This target is a DUF4123 domain-containing protein from Xanthomonadaceae, and the binder is a nanobody of 121 residues. Residues are numbered sequentially along each chain as shown, not by an antibody scheme.

Target sequence: MDYALIDAAASPDAAPALQPYMEAGLARSLFERQPESSLADAGPWLVVLDGHAGLRHLLHVMDRRPGAVARLGADVGFEALFDHLEGCLDLRLADGSLAMFRFWDGRALYRVWQLLTPAQRKAFFGPVTRWSVRLQGQMWELDRSQLETSDA

Starting nanobody sequence: QVQLVESGGRLVQTGGSLRLSCAASGDRISKYNMGWFRQAPGKEREFVAAISADGVSKYYADSVAGRFTISRDNAKNTVALQMNSLKPEDTAIYYCAAGTGEARRYDFDYWGQGTQVTVSS

Predicted complex (target, then binder):
Amino acid sequence: MDYALIDAAASPDAAPALQPYMEAGLARSLFERQPESSLADAGPWLVVLDGHAGLRHLLHVMDRRPGAVARLGADVGFEALFDHLEGCLDLRLADGSLAMFRFWDGRALYRVWQLLTPAQRKAFFGPVTRWSVRLQGQMWELDRSQLETSDA
Amino acid sequence: QVQLVESGGRLVQTGGSLRLSCAASGDRISKYNMGWFRQAPGKEREFVAAISADGVSKYYADSVAGRFTISRDNAKNTVALQMNSLKPEDTAIYYCAAGTGEARRYDFDYWGQGTQVTVSS
């Protein structure tokens, strides 16, 4: 199944465009059950992409912003993927402190990815099979099957 | 010390597919980030695609994303570029490259001599 992870802070039009999808059970903000819940509209949204032409325009516009849209493939349904990503919001740093892992921002994900161990990369991916995001002038793609090969 | 030789370039029609191969010798590619670049007549060499040494990260220029796929086979010491939905704008000499630079700024130190791809209307 195909999903998008949308940084709604990148466009004031994103949260309004996502509301009908939220009401239909096809989109959820990762912040809705978090201490940041007052910012949920401007947070990262997980959205089902399969067969939904209505989001095509929003995604086209937002693709012009580096790192604002990630496209994900996963071998689980929406709720299981949402729960997984929600569980990834905190990152334990080397000094033992917690920081927010801003994986929905492609530039932040790129920096953190370089610091993750193979085990941490595998745990982060979980049910995600593919992760792609546009950076400045490039599409960056990650493939779970290569993580399993590297881990071996 | 690694030496790179590209092959597979030829004439294809618009919409066609083509697979380029890069054979490495003198060293193991498992040590290197690998990439493909291209240069059309009268233009500067441009980035096409790259794959990290561990194979986990792939990068594509916006102009080829969704149409081209880079892969590596460390056992055969080769890198490939699968090119689908070819356009006349893809016409160029394609170069294989190897380097150990930082992931985001893949600095490539070793280059092949290139293989010509021509896409006709």

The site combines a helical face of the target, with Tyr110, Trp113, Arg121 and Gln146, and a neighboring stretch of strand and loop from Arg134 to Leu147. It offers aromatic rings, polar glutamines and two positive charges.

In the starting design, CDR2 does much of the work. Asp54 forms a salt bridge with the target's Arg121, Val56 sits against Trp113, Gln146 and Leu147, and Tyr59 lies on Tyr110 and Trp140. Lys58 and Tyr60 pair backbone to backbone with Glu141 and Met139. The framework adds Phe47 against Gln138 and Asp62 in a salt bridge with Arg134, while CDR3 reaches Tyr110 through Ala103 and Arg104.

The structures are predictions, and every outcome below is a computed estimate from predicted interface scores; nothing here has been measured.

### Mutant 1: positions 54, 56 and 57

Three neighbors in CDR2 change: serine in place of Asp54, phenylalanine in place of Val56, and arginine in place of Ser57. Asp54 holds Arg121 by a salt bridge and Ser150 by a backbone hydrogen bond, Val56 packs against Trp113, Gln146 and Leu147, and Ser57 hydrogen-bonds to Trp140.

The mutant ranks far worse than the starting design, which remains the best design so far. The model finds no reliable placement for the altered loop, so new contacts can't be read. Losing the negative charge opposite Arg121 may contribute, but three mutations together leave the blame unassigned.

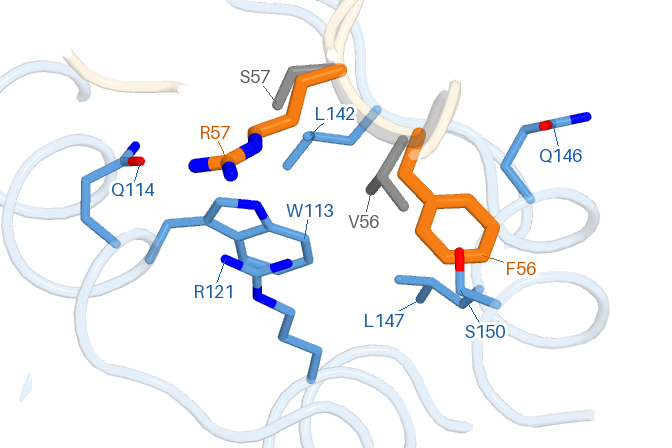
Phenylalanine in place of Val56 and arginine in place of Ser57, laid onto the earlier design's pose near Trp113, Arg121 and Gln146, with old side chains gray, new ones orange and target residues blue. Each close-up shows one of several predicted models, with close polar atoms joined by dashes; the text follows the consensus of the predictions, so the two can differ.

### Mutant 2: position 54

Here serine in place of Asp54 stands alone. The aspartate's partners are Arg121, through the salt bridge, and Ser150, through its backbone.

The mutant scores below the best design so far, and Asp54 stays. Serine makes no lasting contact with the target in the model. It is small and uncharged, so it cannot replace the salt bridge, which is the likely reason for the loss.

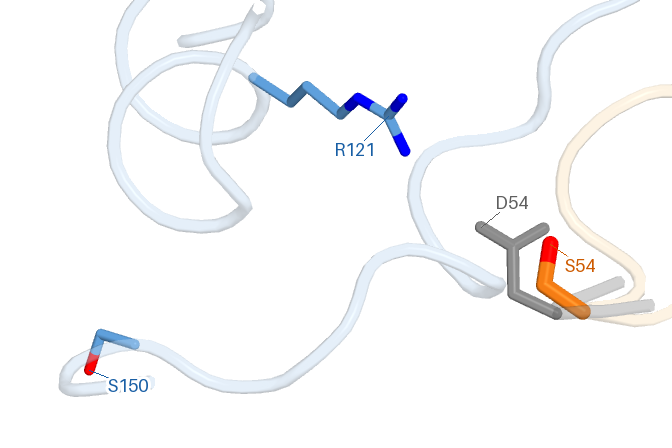
Serine in place of Asp54, with the target's Arg121 and Ser150.

### Mutant 3: position 57

The single mutation is phenylalanine in place of Ser57, the CDR2 residue that hydrogen-bonds to the target's Trp140.

It is computed to be highly unfavorable, and the best design so far is unchanged. No trustworthy pose emerges for the new side chain. Phenylalanine is much larger than serine and has no hydroxyl, so it probably gives up the hydrogen bond while demanding more room.

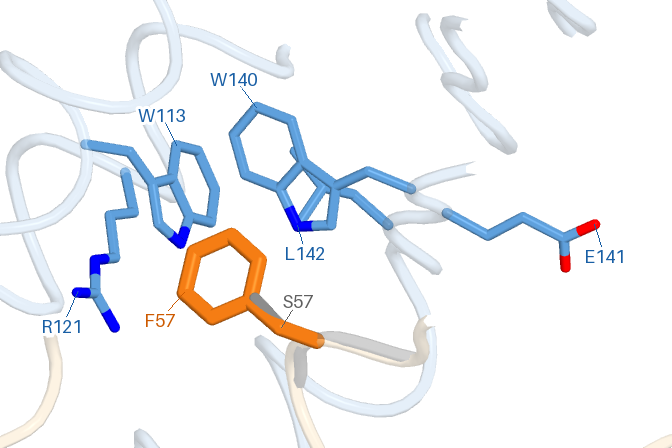
Phenylalanine in place of Ser57, laid onto the earlier design's pose, with Trp113, Trp140 and Glu141 of the target among the residues drawn.

### Mutant 4: positions 57, 103 and 104

This mutant joins CDR2 and CDR3: threonine in place of Ser57, glutamate in place of Ala103, and threonine in place of Arg104. Ser57 bonds to Trp140. Ala103 and Arg104 each offer a backbone hydrogen bond to Tyr110, and the arginine also packs on that ring.

In silico it underperforms the best design so far by a wide margin and is not kept. The predicted positions of all three residues are too uncertain to interpret. Threonine at 57 keeps a hydroxyl, so lost polarity there is not an obvious explanation; the shorter side chain at 104 may cover Tyr110 less well, though the mutations cannot be separated.

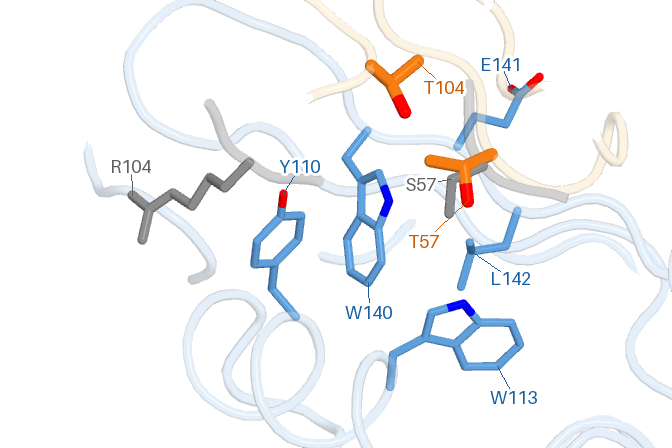
Threonine in place of Ser57 and threonine in place of Arg104, near the target's Tyr110, Trp113 and Trp140.

### Mutant 5: positions 54, 103 and 104

Three greasy side chains arrive: leucine in place of Asp54, isoleucine in place of Ala103, and isoleucine in place of Arg104. The residues they replace supply the salt bridge to Arg121 and the backbone hydrogen bonds to Ser150 and Tyr110.

The complex is predicted to be strongly destabilized, and the best design so far stands. Leu54 only grazes Gln146, and Ile103 has a similarly marginal contact with Gln138. Ile104 still packs on Tyr110, but the polar contacts are gone. The hydrophobic replacements probably don't repay that loss, though their shares are unknown.

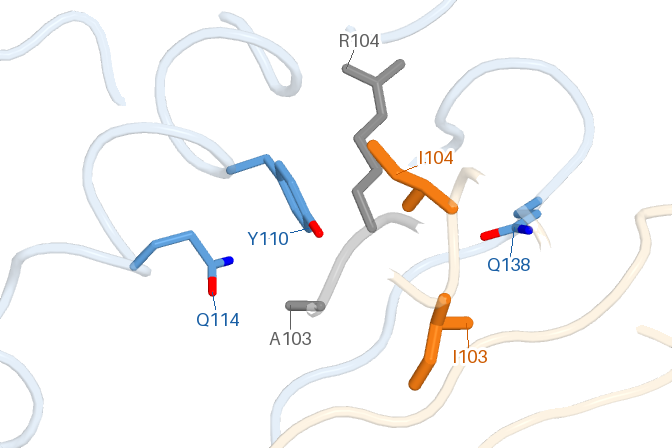
Isoleucine in place of Ala103 and isoleucine in place of Arg104, with the target's Tyr110, Gln114 and Gln138.

### Mutant 6: positions 57, 59 and 104

The mutations are arginine in place of Ser57, glutamine in place of Tyr59, and asparagine in place of Arg104. Ser57 bonds to Trp140, Tyr59 rests on Tyr110 and Trp140, and Arg104 contacts Tyr110 through both backbone and side chain.

This one ranks far below the best design so far, which carries on unaltered. None of the three new residues is placed with confidence. Glutamine lacks the aromatic ring that Tyr59 sets against two aromatic target residues, a plausible part of the problem, but not one this combination isolates.

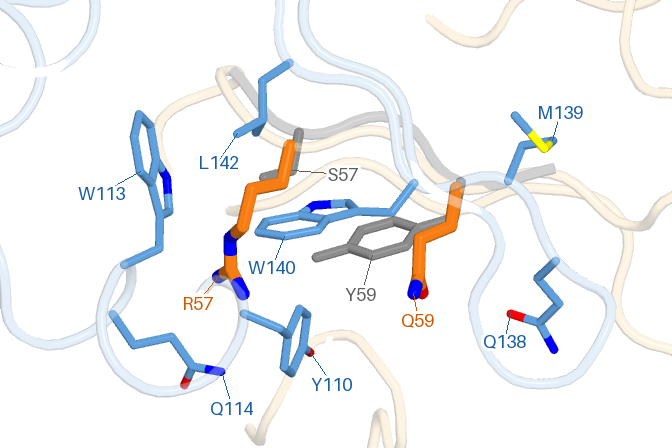
Arginine in place of Ser57 and glutamine in place of Tyr59, near the target's Tyr110, Gln138 and Trp140.

### Mutant 7: position 55

Phenylalanine in place of Gly55 puts a large ring in CDR2, where the glycine makes only slight contact with Gln146.

The predicted effect is severely unfavorable, and Gly55 is retained. The model offers no dependable position for the phenylalanine. Glycine has no side chain, so the likeliest difficulty is bulk in a tight part of the loop.

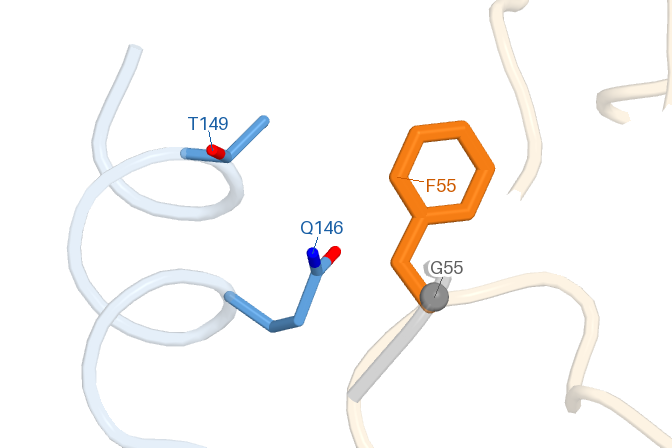
Phenylalanine in place of Gly55, with the target's Gln146 and Thr149.

### Mutant 8: positions 57, 59 and 103

Asparagine in place of Ser57, isoleucine in place of Tyr59, and threonine in place of Ala103 come together. The old residues provide a hydrogen bond to Trp140, aromatic packing on Tyr110 and Trp140, and a backbone hydrogen bond to Tyr110.

Again the score falls far below that of the best design so far, and nothing is carried forward. The new contacts cannot be resolved. Isoleucine is hydrophobic but not aromatic, so it may be a poor substitute on this surface; the other two mutations could matter as much.

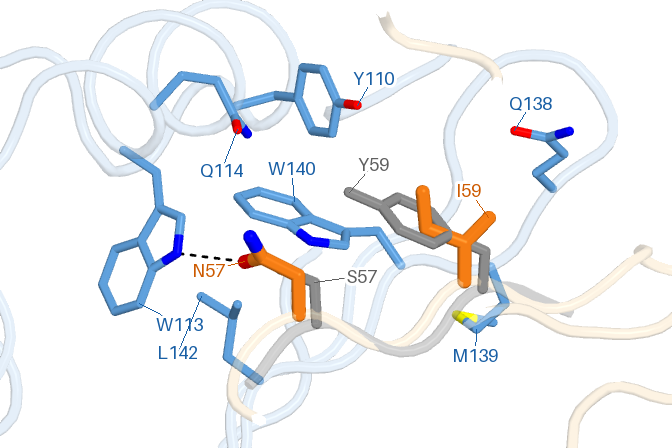
Asparagine in place of Ser57 and isoleucine in place of Tyr59, near the target's Tyr110, Trp113 and Trp140.

### Mutant 9: position 105

Glycine in place of Arg105 removes a long, charged side chain from CDR3. The arginine has no stable contact with the target.

The mutant outperforms the best design so far in silico and takes its place, so later mutants carry Gly105. The glycine doesn't touch the target steadily either, so direct contacts don't explain the gain. Less bulk or charge in the loop could help, but that is a guess.

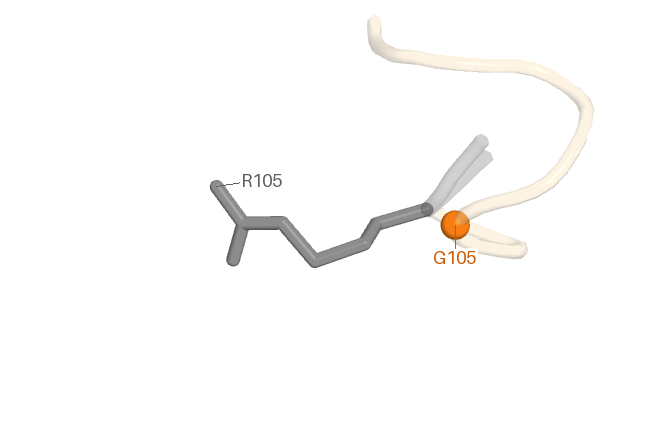
Glycine in place of Arg105, with no target residue close enough to be drawn.

### Mutant 10: position 59

Now the lone mutation is arginine in place of Tyr59, whose ring packs on Tyr110 and Trp140.

It ranks worse, so Tyr59 and the best design so far are kept. Arg59 still packs on Trp140 and gains a hydrogen bond to Gln138, while Val56 gains a backbone pairing with Asp143. Against that, Arg104 no longer packs on Tyr110 or Leu135. The new polar contacts probably don't make up for the packing lost around Tyr110.

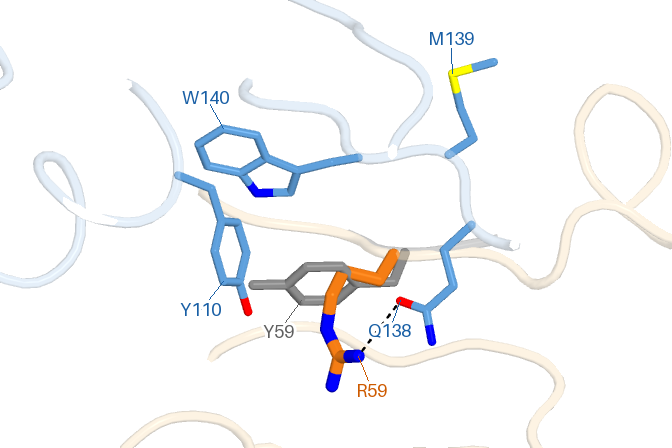
Arginine in place of Tyr59, with the target's Tyr110, Gln138 and Trp140 among the residues drawn.

### Mutant 11: position 59

At the same position, glycine in place of Tyr59 takes away the whole side chain, and with it the source of the packing on Tyr110 and Trp140.

The complex is predicted to be greatly destabilized, and the tyrosine stays. The glycine's placement is unclear in the model. With no side chain, it cannot cover either aromatic residue, which fits the large drop.

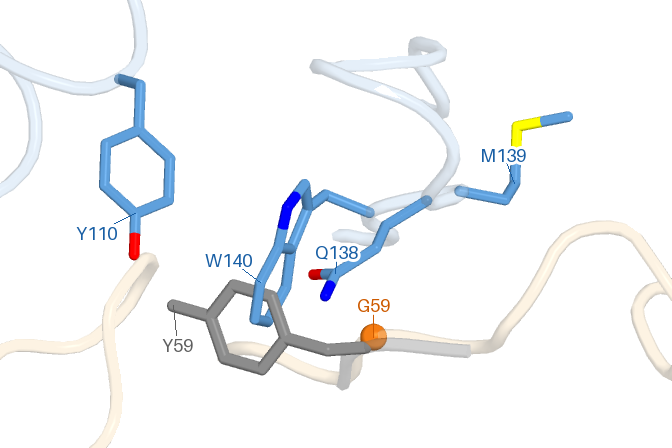
Glycine in place of Tyr59, with the target's Tyr110, Met139 and Trp140 among the residues drawn.

### Mutant 12: positions 102, 104 and 106

CDR3 receives three mutations: asparagine in place of Glu102, phenylalanine in place of Arg104, and histidine in place of Tyr106. Glu102 has no steady partner, Arg104 packs on Tyr110 and Leu135, and Tyr106 hydrogen-bonds to Gln138.

The mutant scores above the best design so far and replaces it, with all three mutations carried forward. Asn102 hydrogen-bonds to Tyr110. Phe104 keeps both old neighbors, adds packing on Gln136 and Gln138, and makes a backbone hydrogen bond to Gln138. His106 keeps its bond to Gln138 and packs there too. The broader contact likely helps, but credit belongs to the trio.

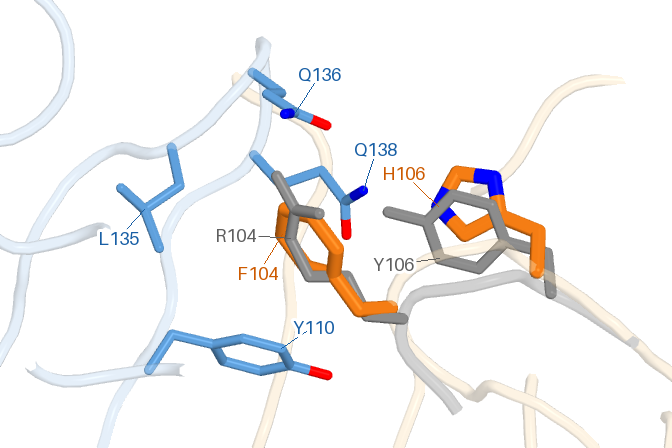
Phenylalanine in place of Arg104 and histidine in place of Tyr106, with the target's Tyr110, Leu135, Gln136 and Gln138.

### Mutant 13: positions 55, 58 and 104

The next set is valine in place of Gly55, methionine in place of Lys58, and threonine in place of Phe104. Gly55 barely meets Gln146, Lys58 pairs with Glu141 through its backbone, and Phe104 has the broad contacts just described.

It is computed to be far less favorable than the best design so far, which is retained. Val55 packs on Trp113, and Met58 keeps its backbone bond while spreading over Glu141, Leu142, Asp143 and Gln146. Thr104, however, has only a hydrogen bond to Gln136. Asp54 loses its salt bridge, Val56 leaves Trp113, and Asp62 no longer packs on Arg134. The gains seem not to offset these losses, whichever mutation causes them.

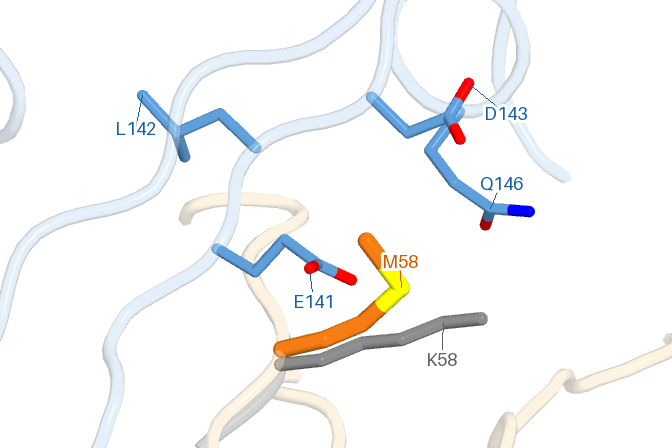
Methionine in place of Lys58, with the target's Glu141, Leu142, Asp143 and Gln146.

### Mutant 14: position 28

In CDR1, proline replaces Arg28, a residue without a steady target contact.

The mutant ranks about level with the best design so far, so the arginine remains. Pro28 makes no steady contact either, consistent with a position that lies outside the working interface.

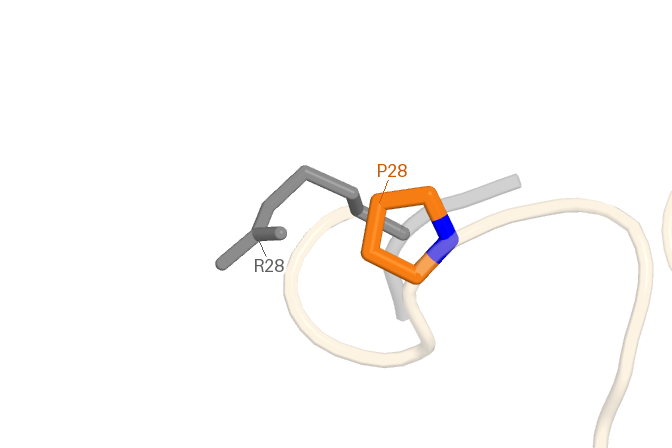
Proline in place of Arg28, with no target residue close enough to be drawn.

### Mutant 15: position 107

Glutamate in place of Asp107 lengthens a CDR3 side chain but preserves its negative charge. The aspartate has no steady target contact.

Little changes in the prediction: the two designs score about the same, and Asp107 is kept. Glu107 also lacks a stable partner, and the similar chemistry fits the flat result.

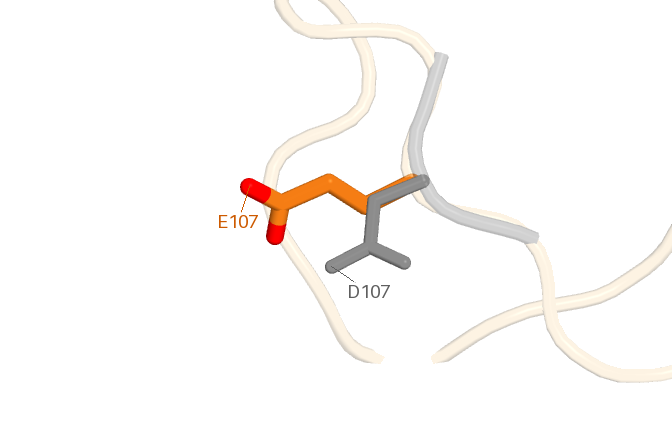
Glutamate in place of Asp107, with no target residue close enough to be drawn.

### Mutant 16: positions 57, 59 and 106

Histidine in place of Ser57 and isoleucine in place of Tyr59 accompany tyrosine in place of His106, which restores the starting residue there. Ser57 bonds to Trp140, Tyr59 covers Tyr110 and Trp140, and His106 both bonds to and packs on Gln138.

The mutant ranks far worse, leaving the best design so far in place. No new contact can be assigned with confidence. Loss of the aromatic ring at 59 is one plausible cause, but the mutations are not separated.

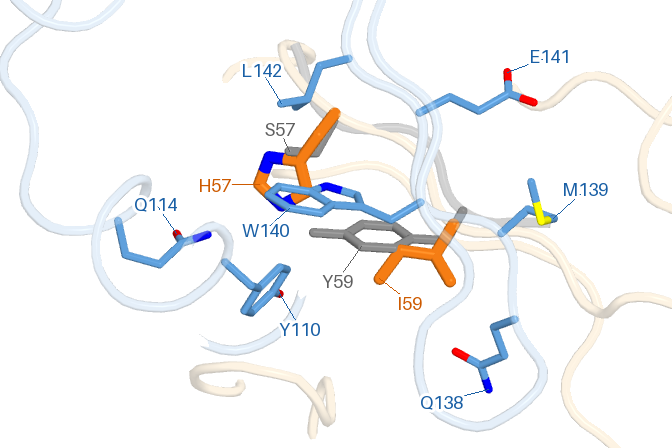
Histidine in place of Ser57 and isoleucine in place of Tyr59, near the target's Tyr110, Gln138 and Trp140.

### The final design

The overall best is the mutant with Asn102, Phe104 and His106, built on Gly105. It ranks far better than the starting design, with a predicted interface of moderate confidence.

Final nanobody sequence: QVQLVESGGRLVQTGGSLRLSCAASGDRISKYNMGWFRQAPGKEREFVAAISADGVSKYYADSVAGRFTISRDNAKNTVALQMNSLKPEDTAIYYCAAGTGNAFGHDFDYWGQGTQVTVSS

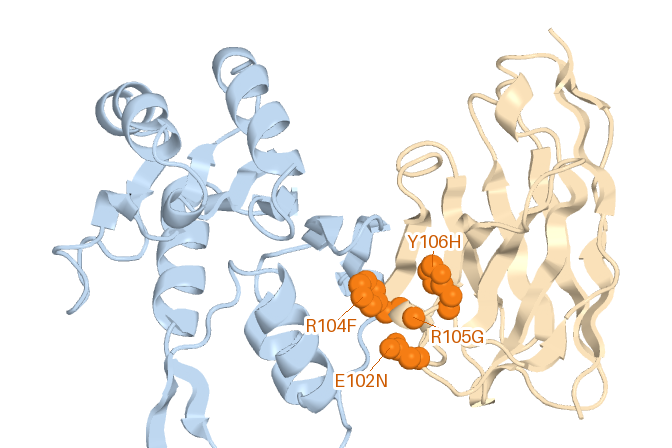
The whole final complex, with the target pale blue, the binder pale orange, and the side chains that differ from the start as orange spheres.

### What this target wants from a binder

The predictions favor a negative charge at position 54, facing Arg121: serine alone is worse there. Position 57 favors a small serine beside Trp140. Phenylalanine alone is far worse, and arginine, threonine, asparagine and histidine all appear in failing combinations. Position 59 favors tyrosine, whose ring covers Tyr110 and Trp140; arginine alone costs something, and glycine alone costs much more.

Gly55 is best left without a bulky side chain, since phenylalanine alone is strongly unfavorable. Backbone pairing by Lys58 and Tyr60, and the salt bridge from Asp62 to Arg134, run through the final model, though no mutation tests them singly.

In CDR3, glycine at 105 is favored for reasons the contacts don't show. A broad aromatic residue at 104, with polar, hydrogen-bonding side chains at 102 and 106, suits Tyr110 and the glutamines nearby, but that lesson belongs to the group. Threonine, isoleucine and asparagine at 104 appear only in mutants that rank far worse, always with other mutations. Positions 28 and 107 seem tolerant of the single mutations tried. Above all, the predictions caution against trading the CDR2 contacts for bulk or grease.